Engineer: The target is a SAM-dependent methyltransferase from a Bacteroidota bacterium.

Target sequence: MNYWETIYKEGAVWKFEPADSAISTAFSFRDKGISKVLIPGIGYGRNAKPFVDNNIVVEGVEISESAVALAKENNINCKIYTGSVLDIPFNNMVYDGVFCYSVLHLFKKKERNQILSSCYQQLKPGGSMVFVVVSTKAELFAQGKKLSNNRYKLNNGLNVFFYDSPSIEKEFEIFRLIKYYEISEPIKHIKNEPDLKCFVVECQKP

Starting binder: MSNDTLEEVTDKFFQLAIAAGVDVNDPNALDPEDIKKYDGESQLLFAEMQVRLEKHGVSIEDVYEEFRKEMLQ

Analyst: All structures and outcomes here are computed, not measured in experiments.

Engineer: What does p.Lys12Ile + p.Phe46Tyr + p.Glu48Ile do? Binder Lys12 contacts the target's Ile190, Asn192 and Glu193, Phe46 grazes its Asn156, and Glu48 rests on its Leu140, near Glu139.

Analyst: Predicted affinity decreases sharply. Ile48 and Tyr46 add packing, but Ile12 loses a hydrogen bond to Asn192's backbone and a salt bridge to Glu193, and the binder shifts. No mutation can be blamed individually.

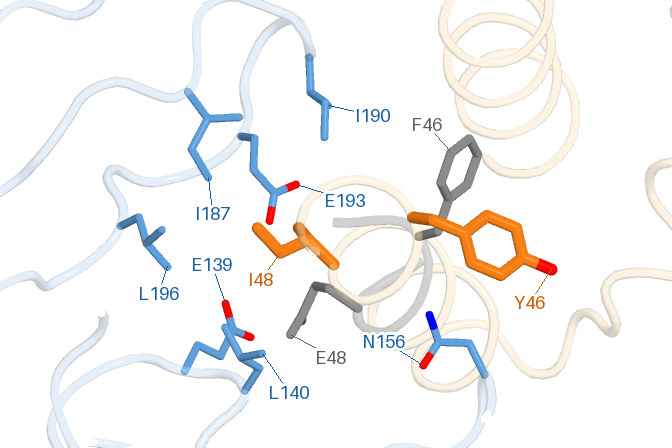
Binder p.Glu48Ile and p.Phe46Tyr near target Leu140, Asn156 and Ile187, with old side chains gray, new ones orange and target residues blue. Throughout, dashed lines are the polar contacts of just the one model drawn; the text follows the consensus of the predictions, so the two can differ.

Engineer: And p.Val51Gln? This helix 3 valine only brushes the target's Leu140, Gln143 and Asn155.

Analyst: Predicted binding is improved, making this the baseline. Gln51 packs against Gln143 and hydrogen-bonds to it, probably helped by its longer reach and polar tip.

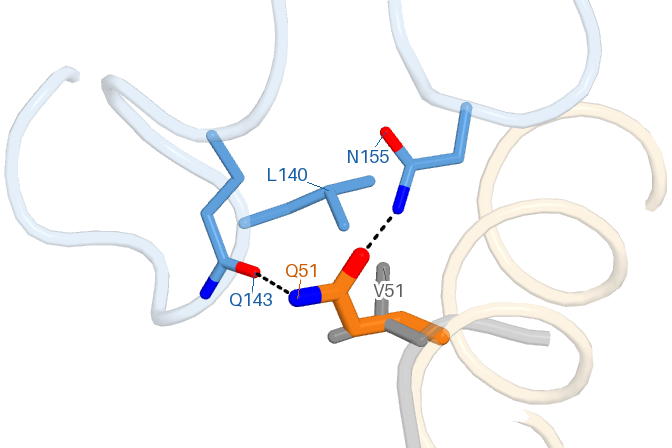
Binder p.Val51Gln with target Leu140, Gln143 and Asn155.

Engineer: What about p.Lys12Met, at the helix 1 lysine touching the target's Ile190, Asn192 and Glu193?

Analyst: Predicted binding is greatly reduced. Methionine lies against Ile190 and Pro194 but forms neither the hydrogen bond nor the salt bridge. Isoleucine lost both too, suggesting the charged amine matters.

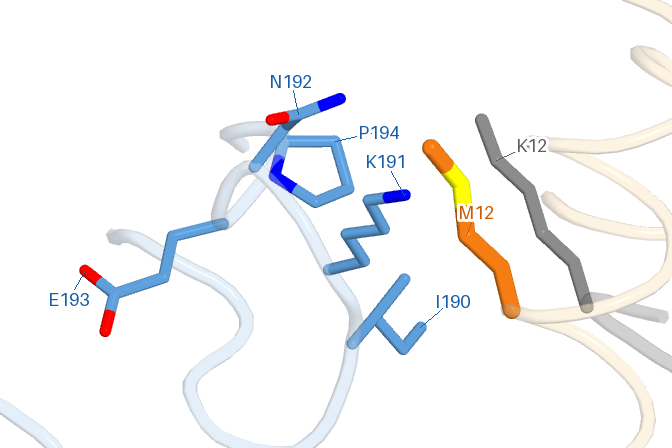
Binder p.Lys12Met with target Ile190, Asn192, Glu193 and Pro194.

Engineer: How does p.Gly40His fare? The glycine, in helix 3, has little contact with the target's Ser102 and Leu106.

Analyst: Predicted affinity decreases. Histidine reaches the target's Val103 and Leu106, but binder Glu41 loses its hydrogen bonds to target Tyr101 and Ser102. The added bulk probably unsettles its neighbor.

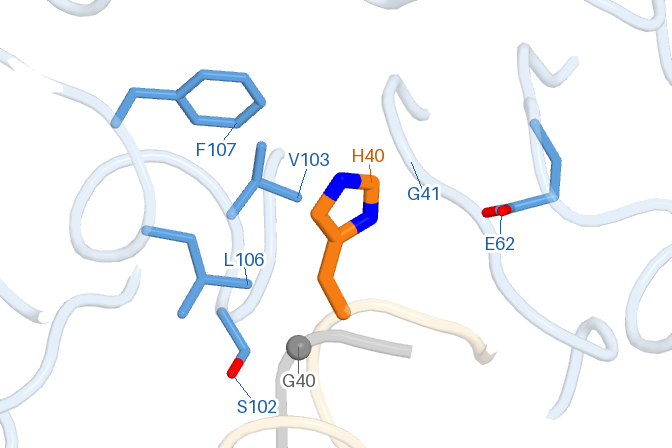
Binder p.Gly40His with target Ser102, Val103 and Leu106.

Engineer: Take p.Gln43Arg + p.Leu44His + p.Ala47Ile. On the target, Gln43 touches Leu158, Ala47 touches Leu154, and Leu44 nestles among His105, Val134, Leu140 and Val160.

Analyst: Predicted affinity decreases steeply, and the binder cannot be placed reliably, so its contacts are unknown. Bulkier or more polar groups may fit this largely hydrophobic patch poorly.

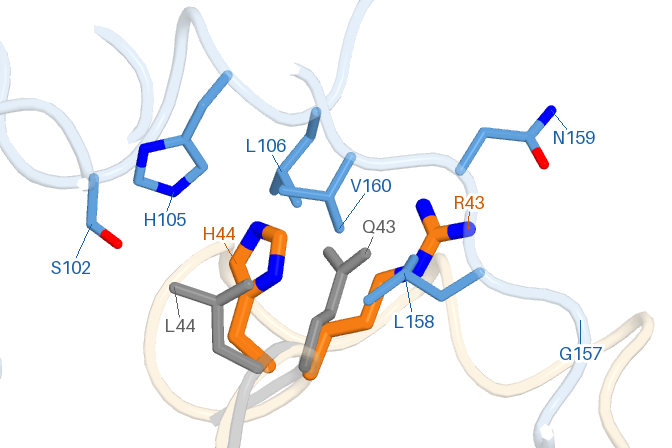
Binder p.Leu44His and p.Gln43Arg, overlaid on the earlier design's pose, near target His105, Leu158 and Val160.

Engineer: What of p.Ala19Glu? This helix 1 alanine sits against the target's Lys15 and His189.

Analyst: Predicted binding is reduced. Glutamate keeps His189 but loses Lys15, forming no salt bridge despite their opposite charges. A small residue may simply fit better.

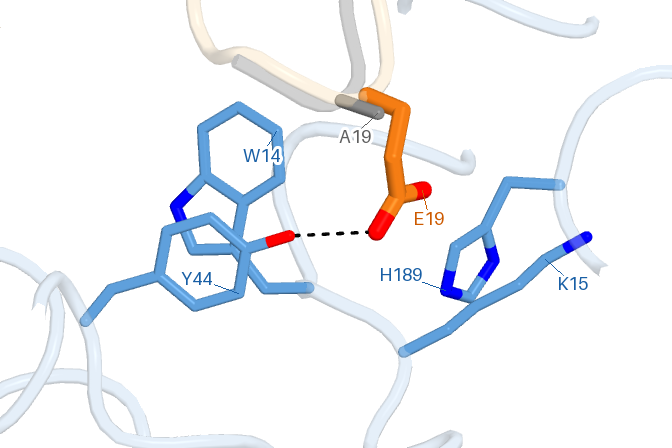
Binder p.Ala19Glu with target Lys15 and His189.

Engineer: And p.Gln50Leu? The glutamine hydrogen-bonds to the backbone of target Asn155 and leans on Asn156.

Analyst: There is a large decrease in predicted affinity. Leucine still touches Asn156, but the hydrogen bond is gone. This asparagine-bearing loop appears to need a polar partner.

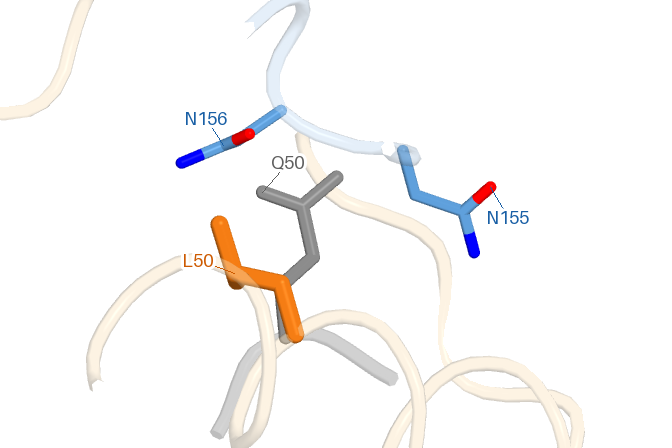
Binder p.Gln50Leu with target Asn155 and Asn156.

Engineer: How about p.Glu48Leu + p.Gln50Ser? Glu48 lies on the target's Leu140, and Gln50 meets its Asn155 and Asn156.

Analyst: Predicted affinity increases, and both mutations join the baseline. Leu48 packs against Glu139 and Leu140, Ser50 hydrogen-bonds to Asn155 through side chain and backbone, and binder Arg52 gains a salt bridge to target Glu139. Removing an acid near Glu139 while keeping position 50 polar may explain it, though neither mutation is isolated.

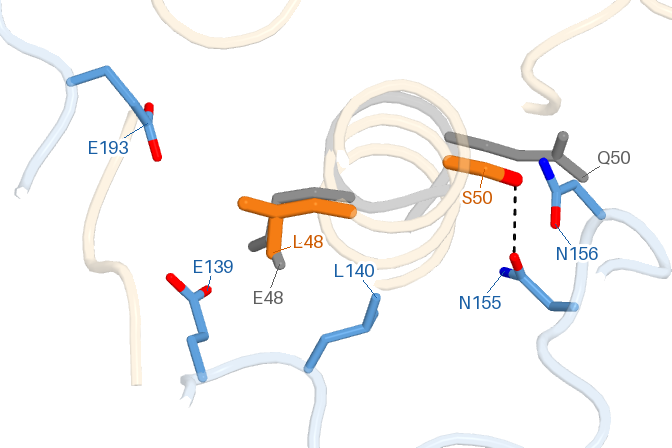
Binder p.Glu48Leu and p.Gln50Ser with target Glu139, Leu140, Asn155 and Asn156.

Engineer: What does p.Lys37Leu do? This helix 2 lysine just skims the target's Ser64.

Analyst: Predicted binding is essentially unchanged, so the baseline stays. Leucine makes equally little contact, suggesting this side chain is peripheral.

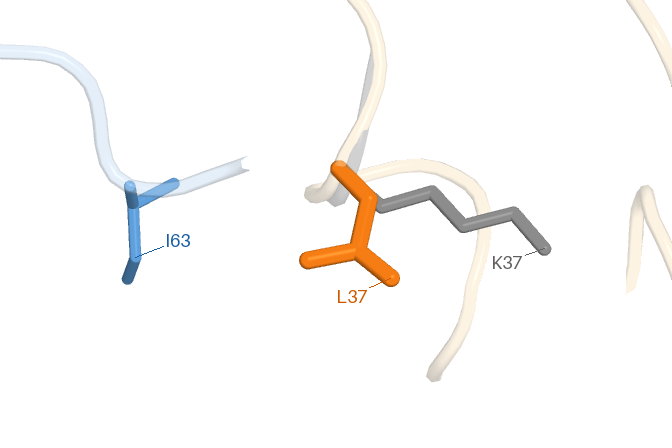
Binder p.Lys37Leu near target Ile63.

Engineer: And p.Phe14Met + p.Ile18Val, in helix 1? Phe14 rests on the target's Trp4, and Ile18 on its Ile7 and Tyr8.

Analyst: Predicted affinity holds about level, and the pair is not kept. Met14 retains Trp4, while Val18 touches only Tyr8. This surface seems to tolerate somewhat smaller hydrophobic residues.

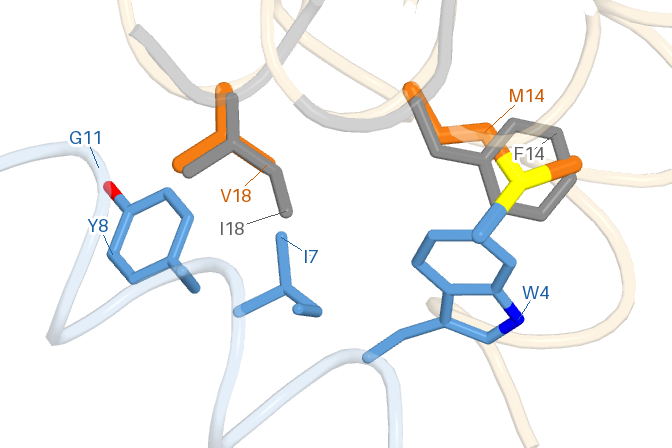
Binder p.Ile18Val and p.Phe14Met with target Trp4, Ile7 and Tyr8.

Engineer: Consider p.Phe14Ser + p.Glu41Asp + p.Leu48Phe. Phe14 meets the target's Trp4, and Leu48 its Glu139 and Leu140. Glu41 salt-bridges to its Arg46 and hydrogen-bonds to Tyr101 and Ser102.

Analyst: Predicted binding is strongly reduced. The shorter Asp41 keeps Arg46 and Ser102 but loses the hydrogen bond to Tyr101. Ser14 offers Trp4 less surface, while Phe48 also reaches target Leu196. Any of the three could be responsible.

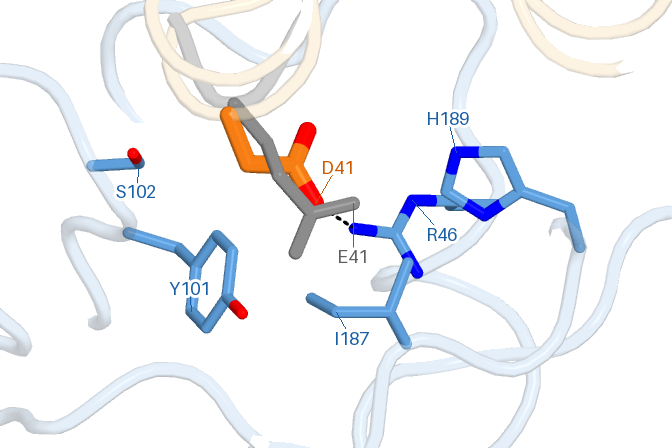
Binder p.Glu41Asp with target Arg46, Tyr101 and Ser102.

Engineer: What about p.Asp11Phe + p.Phe46Tyr? Asp11 hydrogen-bonds to the target's Tyr3, and Phe46 grazes its Asn156.

Analyst: Predicted affinity decreases. Phe11 trades that bond for packing on target Ile7, while Tyr46 remains marginal. The lost bond is a plausible cause, though the mutations come together.

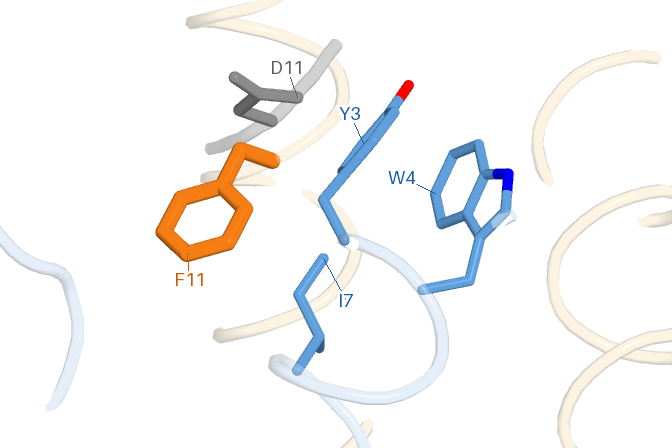
Binder p.Asp11Phe with target Tyr3, Trp4 and Ile7.

Engineer: And p.Ile35Leu + p.Gln51Val + p.Glu61Ala? Ile35 brushes the target's Asn156 and Leu158, Gln51 hydrogen-bonds to its Gln143, and Glu61 has no consistent contact.

Analyst: Predicted binding is improved, and all three enter the baseline. Leu35 packs on Leu158, the restored Val51 now sits against target Leu140 and Gln143, and Ala61 still lacks steady contact. Binder Lys55 now hydrogen-bonds to Gln143, perhaps making glutamine dispensable. The credit cannot be divided.

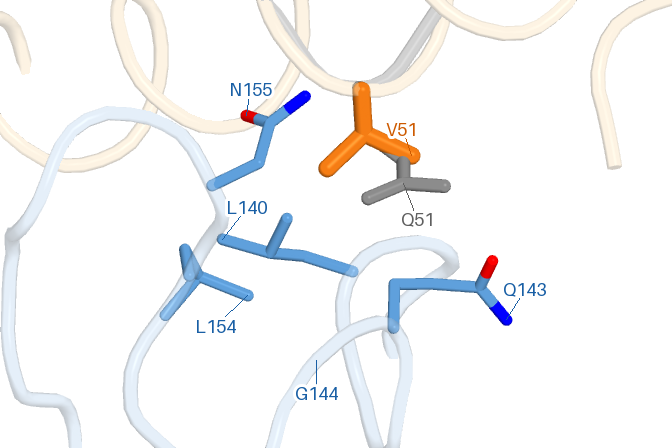
Binder p.Gln51Val with target Leu140 and Gln143.

Engineer: How does p.Asp11Met + p.Ala47Leu fare? Asp11 bonds to the target's Tyr3, and Ala47 sits among its Leu140, Leu154 and Leu158.

Analyst: Predicted binding is reduced. Met11 touches Tyr3 without a hydrogen bond, and Leu47 meets the same three leucines. Binder Ser50 and Lys55 each lose a hydrogen bond to the target, so the larger residue may push helix 3 outward, though either mutation could contribute.

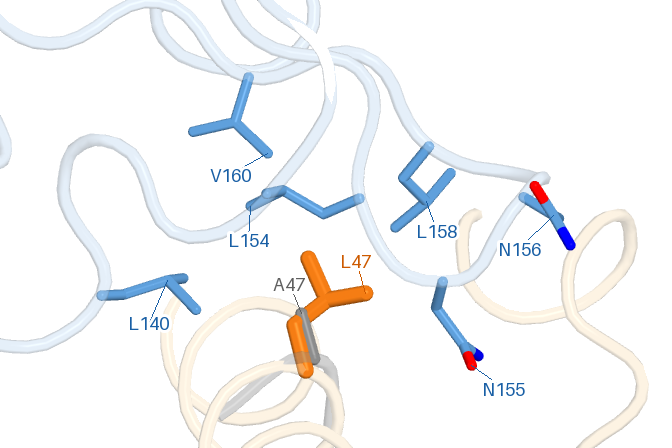
Binder p.Ala47Leu with target Leu140, Leu154 and Leu158.

Engineer: What of p.Met1Arg? The terminal methionine lies against the target's Glu139 and Gln143.

Analyst: Predicted affinity stays about the same, as does the baseline. Arginine exchanges that packing for a hydrogen bond to Glu139's backbone, apparently an even trade.

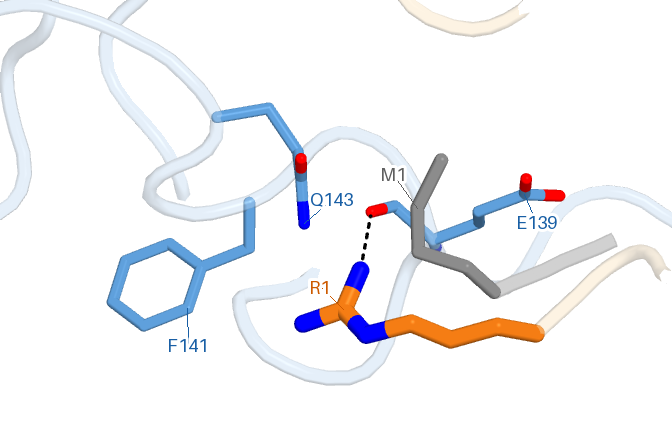
Binder p.Met1Arg with target Glu139 and Gln143.

Engineer: Which design is best overall?

Analyst: The one carrying p.Ile35Leu + p.Glu48Leu + p.Gln50Ser + p.Glu61Ala, with position 51 back to valine. Its predicted binding is greatly improved over the start, and its interface is modelled with confidence.

Its sequence: MSNDTLEEVTDKFFQLAIAAGVDVNDPNALDPEDLKKYDGESQLLFALMSVRLEKHGVSIADVYEEFRKEMLQ

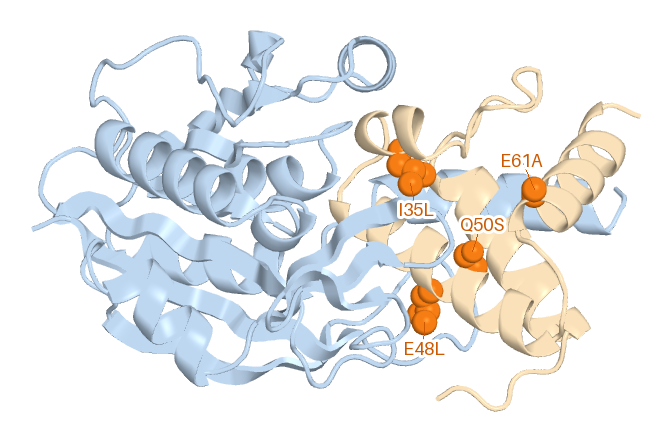
The final complex, with the target pale blue, the binder pale orange and side chains that differ from the start as orange spheres.

Engineer: So what does this target want from a binder?

Analyst: The predictions favor compact hydrophobic packing bordered by specific polar contacts. Binder Leu35, Leu44, Ala47 and Leu48 cover the target's patch of Val134, Leu140, Leu154, Leu158 and Val160, while hydrophobic residues at binder positions 14 and 18 meet target Trp4 and Tyr8.

The clearest polar preferences are binder Lys12, for target Asn192 and Glu193, and a hydrogen-bonding residue at binder position 50, for target Asn155. Less certainly, the predictions favor binder Glu41 facing target Arg46 and Tyr101, and binder Asp11 facing target Tyr3.

They disfavor replacing those polar residues with hydrophobic or, at 41, shorter ones, as well as histidine at binder position 40, glutamate at 19, and possibly extra bulk at 47. Added packing does not reliably make up for a lost hydrogen bond.